# Tuning a nanobody against a DUF6883 domain

The target is a DUF6883 domain-containing protein from Methylobacterium brachiatum: MPYGLWPAGFEVDRRKICLYLLNSNHPRGAAKAKFFIGVGFHPDEVWHLQDALCGHAVMANYRGITVAPFGLRYLFEGPFATPRGGMRKLRSVWQRDTENAGAAKFVTAIPL

The starting design is a nanobody, numbered sequentially along its chain: EVQLVESGGGLVQAGGSLRLSCVASGITLEGRSLAWYRQPPGNERDWVATIYGTRARYADSVKGRFTVSRDNAKNTLYLQMNSLEPEDTATYYCWDFRSNIWGQGTLVTVSS

The two are predicted to dock like this:
């Protein structure tokens, strides 16, 4: 990791959880919702998935950084904790916007 | 600095009870997803229990004997262990989903 490129933190907008990742009716996210609900995340407990996604964005899972039009995109792959203690392989993508230096915001997750 | 400190371990006879504590500093435990894990001598860490929102989940091996709870005023996670068996002998760790931080552990030894 180049010095100074690691974000101050990782944040997940709750709308990404309730409108996308745990939304069985989302046009592009229904398979993701099936996965996350299936491993035990409950749509009424949005903060649990937020916590688990933030815990996935650690140096041990870091795989790379790319330059995007408005900032940097961080790629993570590795074990993802589920409500019943099991670990599932996940890819997560986060973006730190240039104008909002500090925390990287969750973009998406892909079960692997 | 985020710190989790477990305590309450010790030597106990089979059939006995013990309550473990995990005191947190640098984070507020209220609303967070938290877990207890244990590592038997010479083995990998096994999941014991998870608490999140109003829910708790338990490994099959401890259901009905162990209870996870938290005291938000004391910023402390608890594990009440009843009807202890020699197979419960392990170092017990608390774990925070969001920070992916482990405590140092507290040793529980159950003698027959």
């Amino acid at each position: 990791m180049p010095y100074g490129l690691w974000p101050a933190g990782f944040e997940v907008d709750r709308r990404k959880i309730c409108l996308y990742l745990l939304n069985s009716n989302h046009p592009r996210g229904a398979a993701k919702a099936k996965f996350f609900i299936g491993v035990g995340f409950h749509p009424d407990e949005v903060w649990h998935l937020q916590d688990a996604l933030c815990g996935h964005a650690v140096m041990a899972n870091y795989r790379g950084i790319t330059v995007a039009p408005f900032g940097l995109r961080y790629l993570f792959e590795g074990p993802f904790a589920t409500p019943r203690g099991g670990m599932r392989k996940l890819r997560s993508v986060w973006q730190r916007d240039t104008e909002n230096a500090g925390a990287a915001k969750f973009v998406t997750a892909i079960p692997l | 600095e985020v710190q989790l400190v477990e305590s309450g371990g010790g030597l106990v006879q089979a059939g006995g009870s013990l309550r473990l504590s995990c005191v947190a500093s640098g984070i507020t435990l209220e609303g967070r997803s938290l877990a207890w894990y244990r590592q038997p001598p010479g083995n990998e860490r096994d999941w014991v229990a998870t608490i999140y929102g109003t829910r708790a989940r338990y490994a099959d091996s401890v259901k009905g004997r162990f209870t996870v709870s938290r005291d938000n005023a004391k910023n402390t996670l608890y594990l009440q262990m009843n009807s202890l068996e020699p197979e419960d002998t392990a170092t017990y760790y608390c774990w925070d989903f969001r920070s992916n931080i482990w405590g140092q552990g507290t040793l529980v030894t159950v003698s027959s």

All structures and binding effects described here are computed predictions rather than measurements.

The nanobody's CDR3 lies against a target helix. Its Phe97 nestles among target His48, Asp51, Ala52, Ala81 and Thr82, while its Arg98 forms a salt bridge with target Asp51 and its Asn100 hydrogen-bonds to the target Gly55 backbone. In CDR1, Ser33 bonds to target His48 and Asp51.

In CDR2, Tyr52 rests on target Glu45, His48 and Pro83, Arg55 pairs with target Glu45, and Thr50 bonds to the target Pro83 backbone. The nanobody's framework Trp47 covers target Arg84 and Gly85. Below, residues belong to the nanobody unless marked as the target's.

## Design 1

What do Gly31→Lys, Arg55→His, Phe97→Leu and Arg98→Gln do to the starting design?

Predicted affinity falls. The nanobody adopts a different pose, with Leu97 near target Leu72 and Gln98 on target Val67. His55 only grazes the target, and Lys31 finds no stable partner. Losing the salt bridges to target Glu45 and Asp51 may help unseat it.

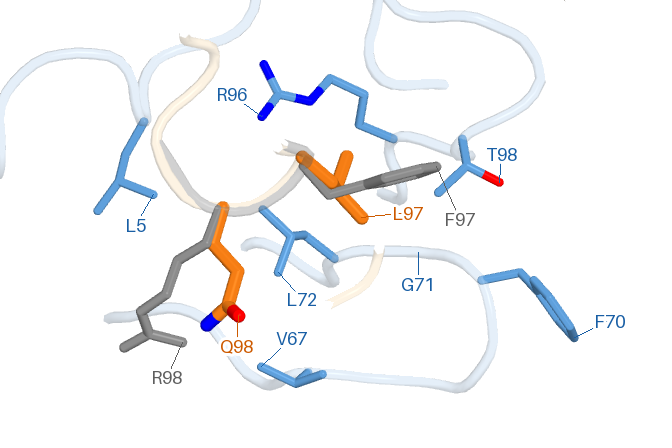
Phe97→Leu and Arg98→Gln near target Val67 and Leu72, with the old binder overlaid on the new pose, old side chains gray, new ones orange and target residues blue. These views use one predicted model apiece and draw its polar contacts as dashes; the text counts only contacts that most of the models share.

## Design 2

How does the starting design fare with Tyr52→Arg, Arg55→Phe, Phe97→Trp and Arg98→Gly?

The predicted loss is large, and no reliable pose emerges. The arginines that paired with target Glu45 and Asp51 are gone, and tryptophan may be too bulky for the site Phe97 fills.

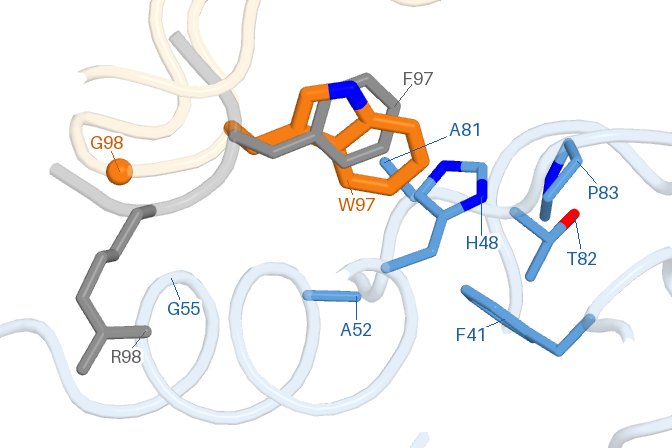
Phe97→Trp and Arg98→Gly near target His48, Ala52 and Ala81.

## Design 3

What follows from Thr50→Ser, Tyr52→Ile and Arg98→Trp?

This is expected to be a much weaker binder, and its placement is uncertain. Serine keeps a hydroxyl, but isoleucine lacks the ring that lay on target His48, and tryptophan cannot offset the charge of target Asp51.

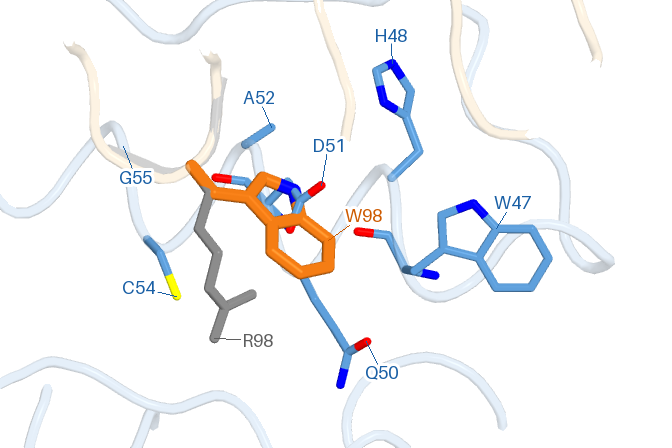
Arg98→Trp, overlaid on the earlier pose, near target Asp51 and Cys54.

## Design 4

How do Ser33→Asp, Tyr52→Arg and Asn100→Leu, spread over all three CDRs, play out?

The design is far inferior by the score, with no dependable pose. Aspartate would bring a negative charge close to target Asp51, a plausible source of repulsion, and leucine has no side-chain amide to bond with target Gly55.

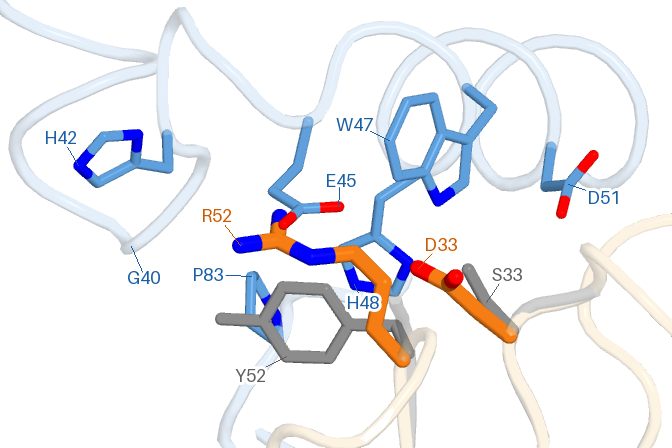
Tyr52→Arg and Ser33→Asp, overlaid on the earlier pose, near target His48 and Asp51.

## Design 5

What comes of Gly53→Ala, Thr54→Phe and Arg57→Tyr in CDR2?

They bring a predicted gain, and this design becomes the running best. Arg57 sat near the like charge of target Arg84, whereas Tyr57 lies against that residue and target Pro83, probably replacing repulsion with useful packing. Ala53 turns a glancing contact with target Glu45 and Trp47 into a closer one. Phe54, like the threonine, only brushes target Glu45, and Asn100 leaves target Val58. All three mutations carry forward, their separate contributions unknown.

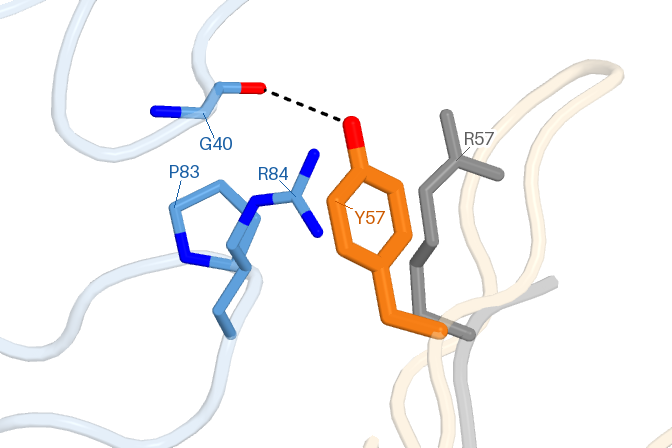
Arg57→Tyr beside target Pro83 and Arg84.

## Design 6

How does the running best respond to Gly31→Asn, Ala53→Arg, Arg55→His and Tyr57→Arg?

Predicted affinity falls sharply. The pose shifts: Arg57 takes over the salt bridge to target Glu45, His55 moves onto target Trp47, and neither Asn31 nor Arg53 holds a contact. New bonds from Ser33 and Tyr37 apparently cannot make up for Thr50 and framework Trp47 losing their hold on the target's Pro83–Gly85 stretch.

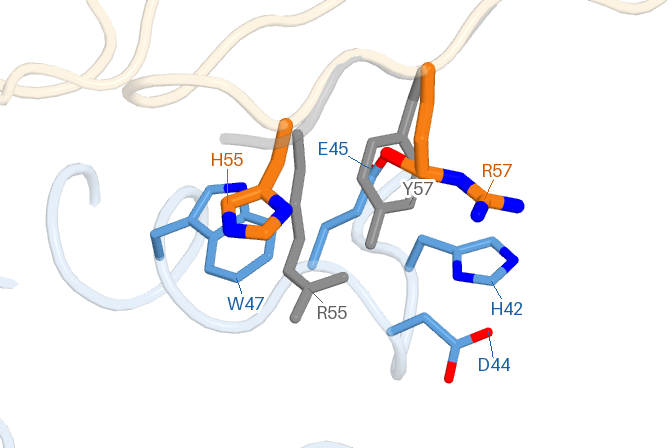
Tyr57→Arg and Arg55→His near target His42, Glu45 and Trp47, with the old binder overlaid on the new pose.

## Design 7

What is the effect of Arg55→Lys, Tyr57→Val and Asn100→Leu?

A large predicted loss results, and the model cannot settle on a pose. Lysine preserves the charge near target Glu45, but valine offers target Pro83 and Arg84 less surface than a ring, and leucine gives up the side-chain bond to target Gly55.

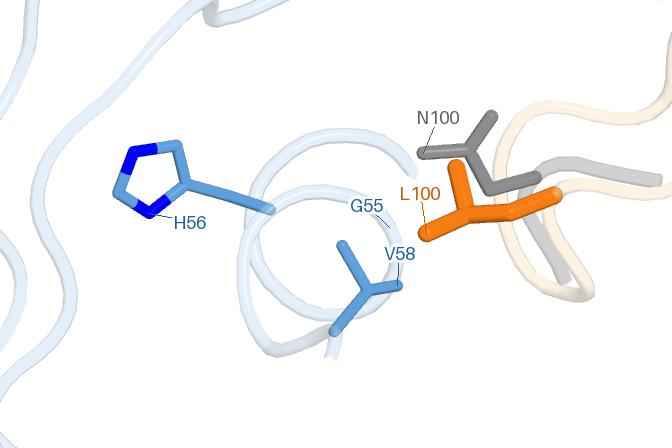
Asn100→Leu, overlaid on the earlier pose, near target Gly55 and Val58.

## Design 8

Where do Ala53→Glu, Tyr57→Arg and Asn100→Gln lead?

The design is expected to be a far weaker binder. Glu53 loses alanine's packing, and Gln100 bonds to the backbone of target Ala52 instead of Gly55. As in design 6, the pose shifts, Arg57 pairs with target Glu45, and framework Trp47 leaves target Arg84. The starting design had Arg57 without this shift, so the larger, charged residue at 53 may contribute in both.

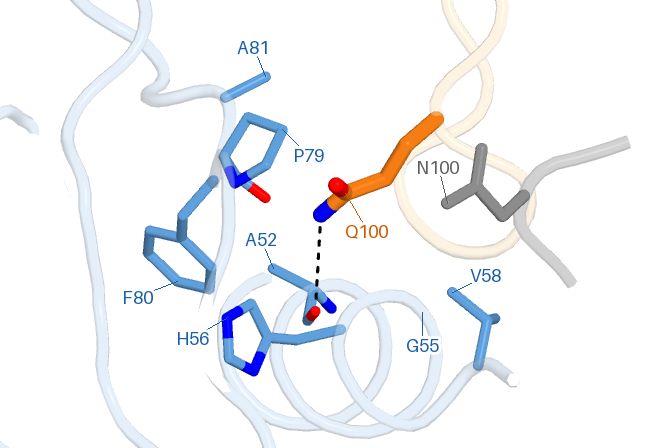
Asn100→Gln near target Ala52 and Gly55.

## Design 9

What happens with Arg32→Tyr, Tyr52→His and Trp95→Val?

By the score, the result is far inferior, and its binding mode is unresolved. Arg32 only skimmed target Asp51. Histidine may not reach the target Gly40 backbone, to which Tyr52 bonds in the running best, and valine would cover target Ala81 less fully than tryptophan.

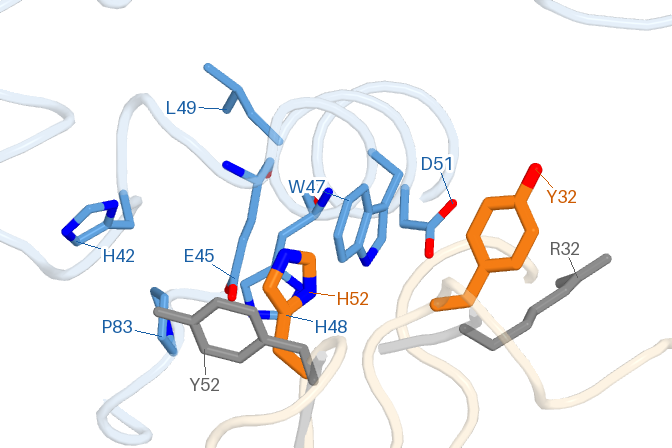
Tyr52→His and Arg32→Tyr, overlaid on the earlier pose, near target His48 and Asp51.

## Design 10

What do Gly31→Asp, Tyr52→His, Arg55→Asp and Tyr57→Ser do together?

Predicted affinity falls steeply, leaving no trustworthy pose. The new aspartates would sit near target Asp51 and Glu45, so repulsion is a likely factor. Serine also removes the ring that covered target Pro83.

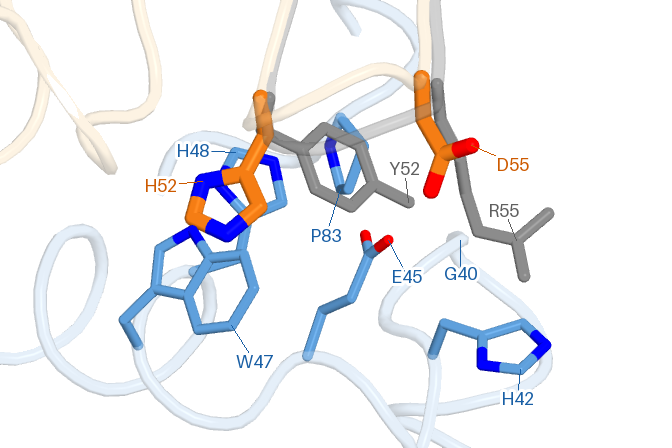
Tyr52→His and Arg55→Asp, overlaid on the earlier pose, near target His42 and Glu45.

## Design 11

How does the running best fare with Gly31→Leu, Tyr52→Gly, Arg55→Lys and Tyr57→Phe?

Predicted affinity rises sharply, making this the new running best, with all four mutations retained. Leu31 lays a hydrophobic side chain on target Trp47, which glycine only grazed. Phe57 keeps the packing on target Pro83 and Arg84 without a hydroxyl.

Gly52 gives up nearly all of tyrosine's contacts, and Lys55 stays on target His42 and Glu45 but trades the salt bridge for a backbone hydrogen bond. Ala53 also gains a backbone bond to target Glu45, Phe54 reaches target Trp47, and Ser33 settles against target Asp51. Removing the ring at 52 may let CDR2 sit closer, though no design isolates that mutation.

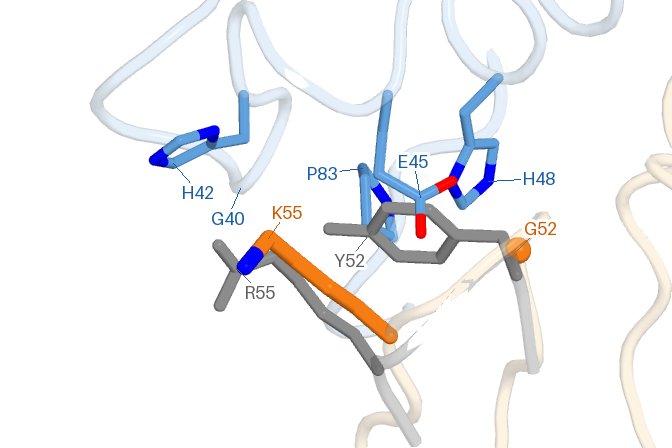
Tyr52→Gly and Arg55→Lys near target His42, Glu45 and His48.

## Design 12

What follows from Thr50→Asn, Phe97→Tyr and Asn100→Asp?

The predicted loss is large, with no convincing pose. Asn50 may miss threonine's bond to target Pro83, and Tyr97 adds a hydroxyl to a closely surrounded ring. Aspartate cannot donate a side-chain hydrogen bond to the target Gly55 backbone as asparagine can.

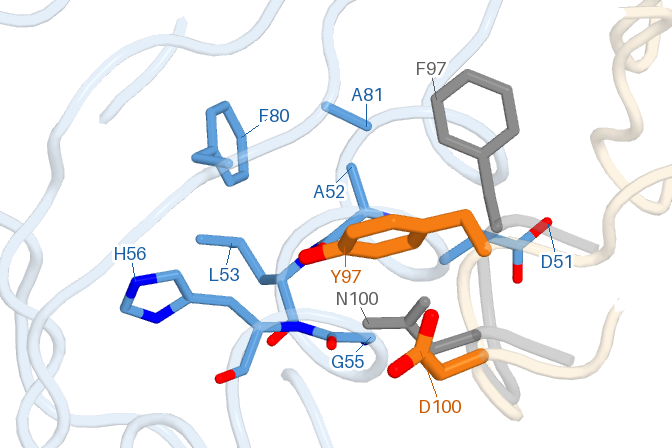
Phe97→Tyr and Asn100→Asp, overlaid on the earlier pose, near target Ala52, Gly55 and Ala81.

## Design 13

How do Leu31→Gly, Lys55→His and Asn100→Gln play out?

This is expected to be a much weaker binder. His55 keeps lysine's contacts, but Gly31 loses the packing on target Trp47, and Gln100 touches target Gly55 without bonding. Phe54 gains target Asp44, while Ser33 loosens from target Asp51 and Arg98 loses its backbone bond to target Gly55. The contacts point more toward positions 31 and 100 than 55.

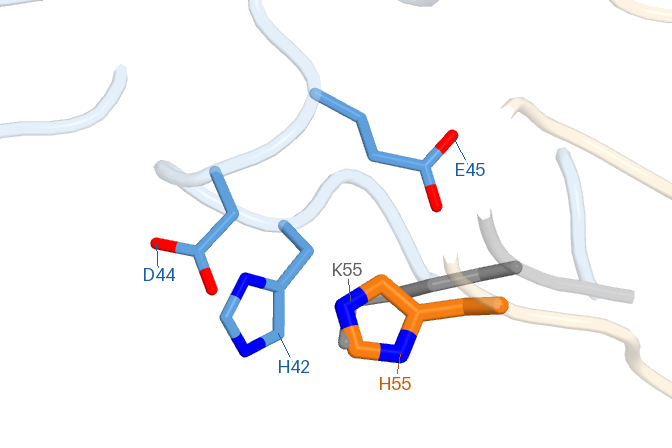
Lys55→His near target His42, Asp44 and Glu45.

## Design 14

What comes of Thr50→Tyr, Phe57→Ile, Arg98→Gln and Asn100→His?

The design is far inferior by the score and cannot be placed reliably. Tyrosine may crowd target Pro83, isoleucine offers target Arg84 no flat face, and neutral glutamine forfeits the salt bridge to target Asp51.

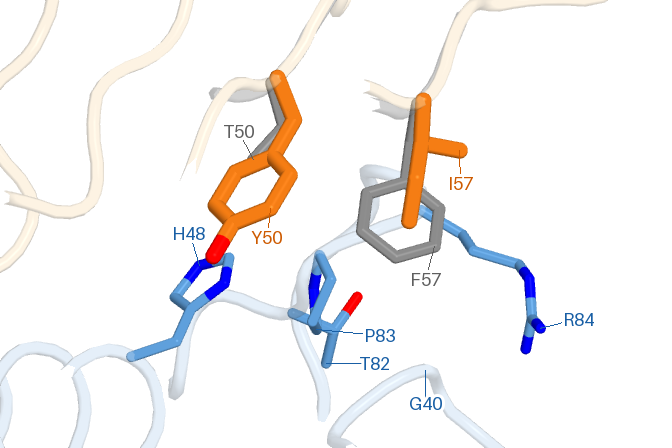
Thr50→Tyr and Phe57→Ile, overlaid on the earlier pose, near target Pro83 and Arg84.

## Design 15

What is the effect of Leu31→Ile, Arg98→Met and Asn100→Phe?

Predicted affinity falls a long way, and the pose is uncertain. Isoleucine remains hydrophobic, as suits target Trp47, but the CDR3 mutations replace polar partners of target Asp51 and Gly55 with greasy side chains, probably a poor exchange.

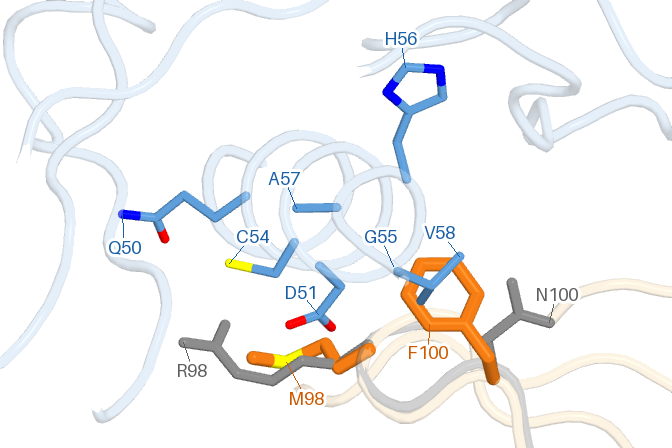
Arg98→Met and Asn100→Phe, overlaid on the earlier pose, near target Asp51 and Gly55.

## Design 16

What happens with Thr50→Ser, Gly52→Leu, Phe54→Met and Arg98→Lys?

They produce a large predicted loss and no clear pose. Lysine keeps the charge facing target Asp51, yet that does not rescue the combination. Leucine may crowd CDR2, and methionine replaces the ring on target Trp47, but the cause remains open.

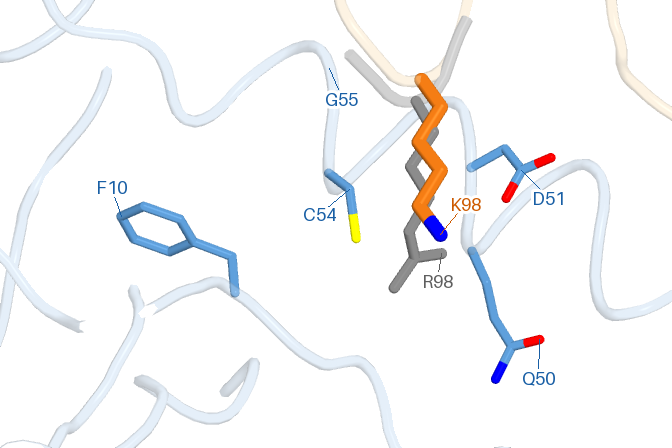
Arg98→Lys near target Asp51 and Cys54.

## Design 17

Where do Phe57→Trp, Phe97→Ser and Arg98→His lead?

The result is expected to be a far weaker binder, without a well-defined pose. Position 57 stays aromatic, but serine would leave the space between target His48 and Ala81 largely empty, and the shorter, mostly neutral histidine is an unlikely match for target Asp51.

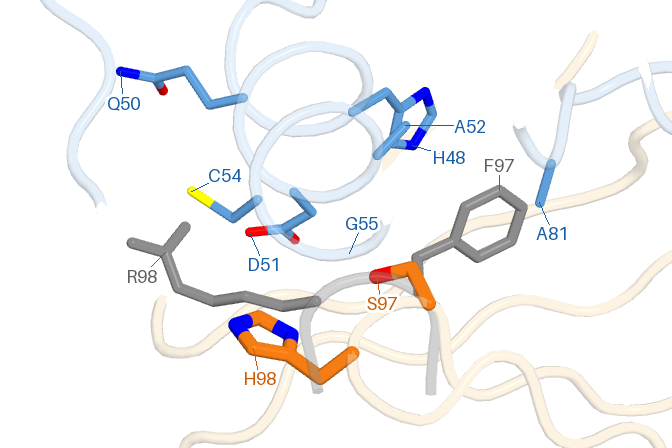
Phe97→Ser and Arg98→His near target His48, Asp51 and Ala81.

## Design 18

What do Gly52→Pro, Lys55→Tyr, Arg98→Ile and Asn100→Trp do together?

By the score, this design is far inferior, and its docking is unresolved. Proline may distort the CDR2 backbone that bonds to target Glu45, while the other mutations remove two positive charges near target acids and the amide facing target Gly55.

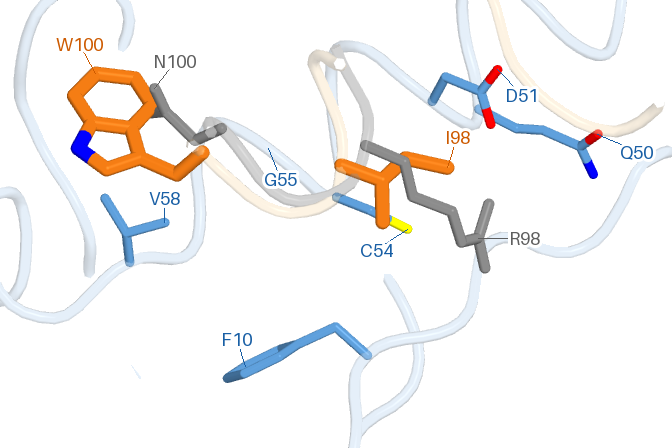
Arg98→Ile and Asn100→Trp, overlaid on the earlier pose, near target Asp51 and Gly55.

## Design 19

How does the running best respond to Gly52→Tyr, Ala53→Gly and Lys55→Arg?

Predicted affinity falls heavily. Tyr52 regains broad packing and its bond to target Gly40, and Arg55 restores the salt bridge to target Glu45. However, the backbone bonds from positions 53 and 55 to that glutamate disappear, Gly53 only brushes target Trp47, and Ser33 loses target Asp51. A close backbone fit seems to matter more here than added side-chain contacts.

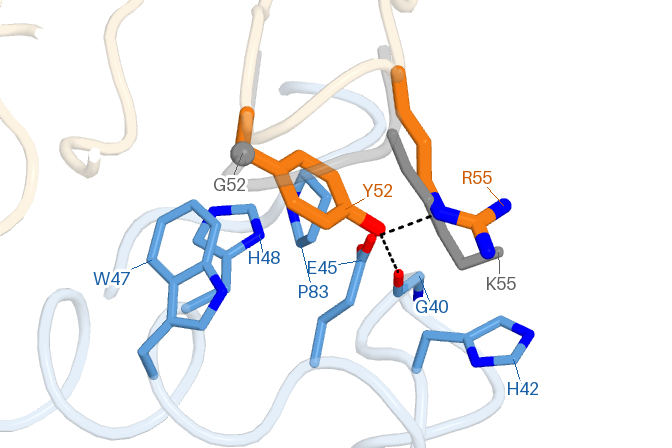
Gly52→Tyr and Lys55→Arg near target Gly40, Glu45 and His48.

## What the target wants

Design 11 is the best overall, a large predicted gain over the start with a confidently modelled interface: EVQLVESGGGLVQAGGSLRLSCVASGITLELRSLAWYRQPPGNERDWVATIGAFKAFYADSVKGRFTVSRDNAKNTLYLQMNSLEPEDTATYYCWDFRSNIWGQGTLVTVSS

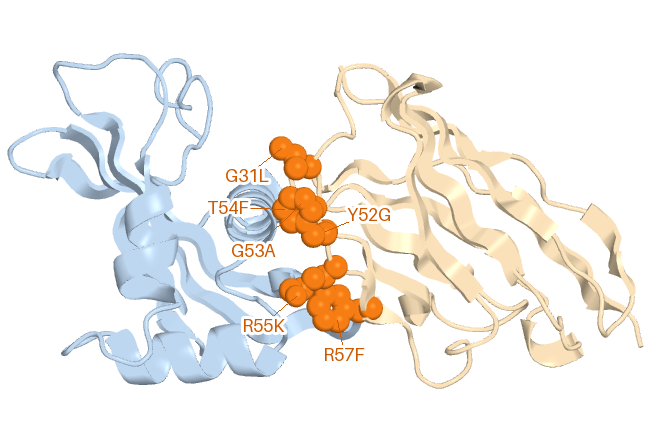
The final complex, with the target pale blue, the nanobody pale orange and side chains that differ from the start as orange spheres.

The predictions favor Gly52 and a small Ala53, with the backbone of residues 53 to 55 bonded to target Glu45 and Lys55 lying on target His42. They favor hydrophobic Leu31 and Phe54 against target Trp47, and an uncharged aromatic ring at 57 against target Pro83 and Arg84, supported by Thr50 and framework Trp47.

They also favor keeping Phe97 between the target helix and Ala81, Trp95 on that alanine, Arg98 and Ser33 at target Asp51, and the Asn100 amide at target Gly55. Every design that alters CDR3 shows a predicted loss.

They disfavor acidic side chains near target Glu45 or Asp51, arginine at 57, large charged residues at 53, and refilling position 52. Because mutations always come in groups, these preferences are inferences from combinations.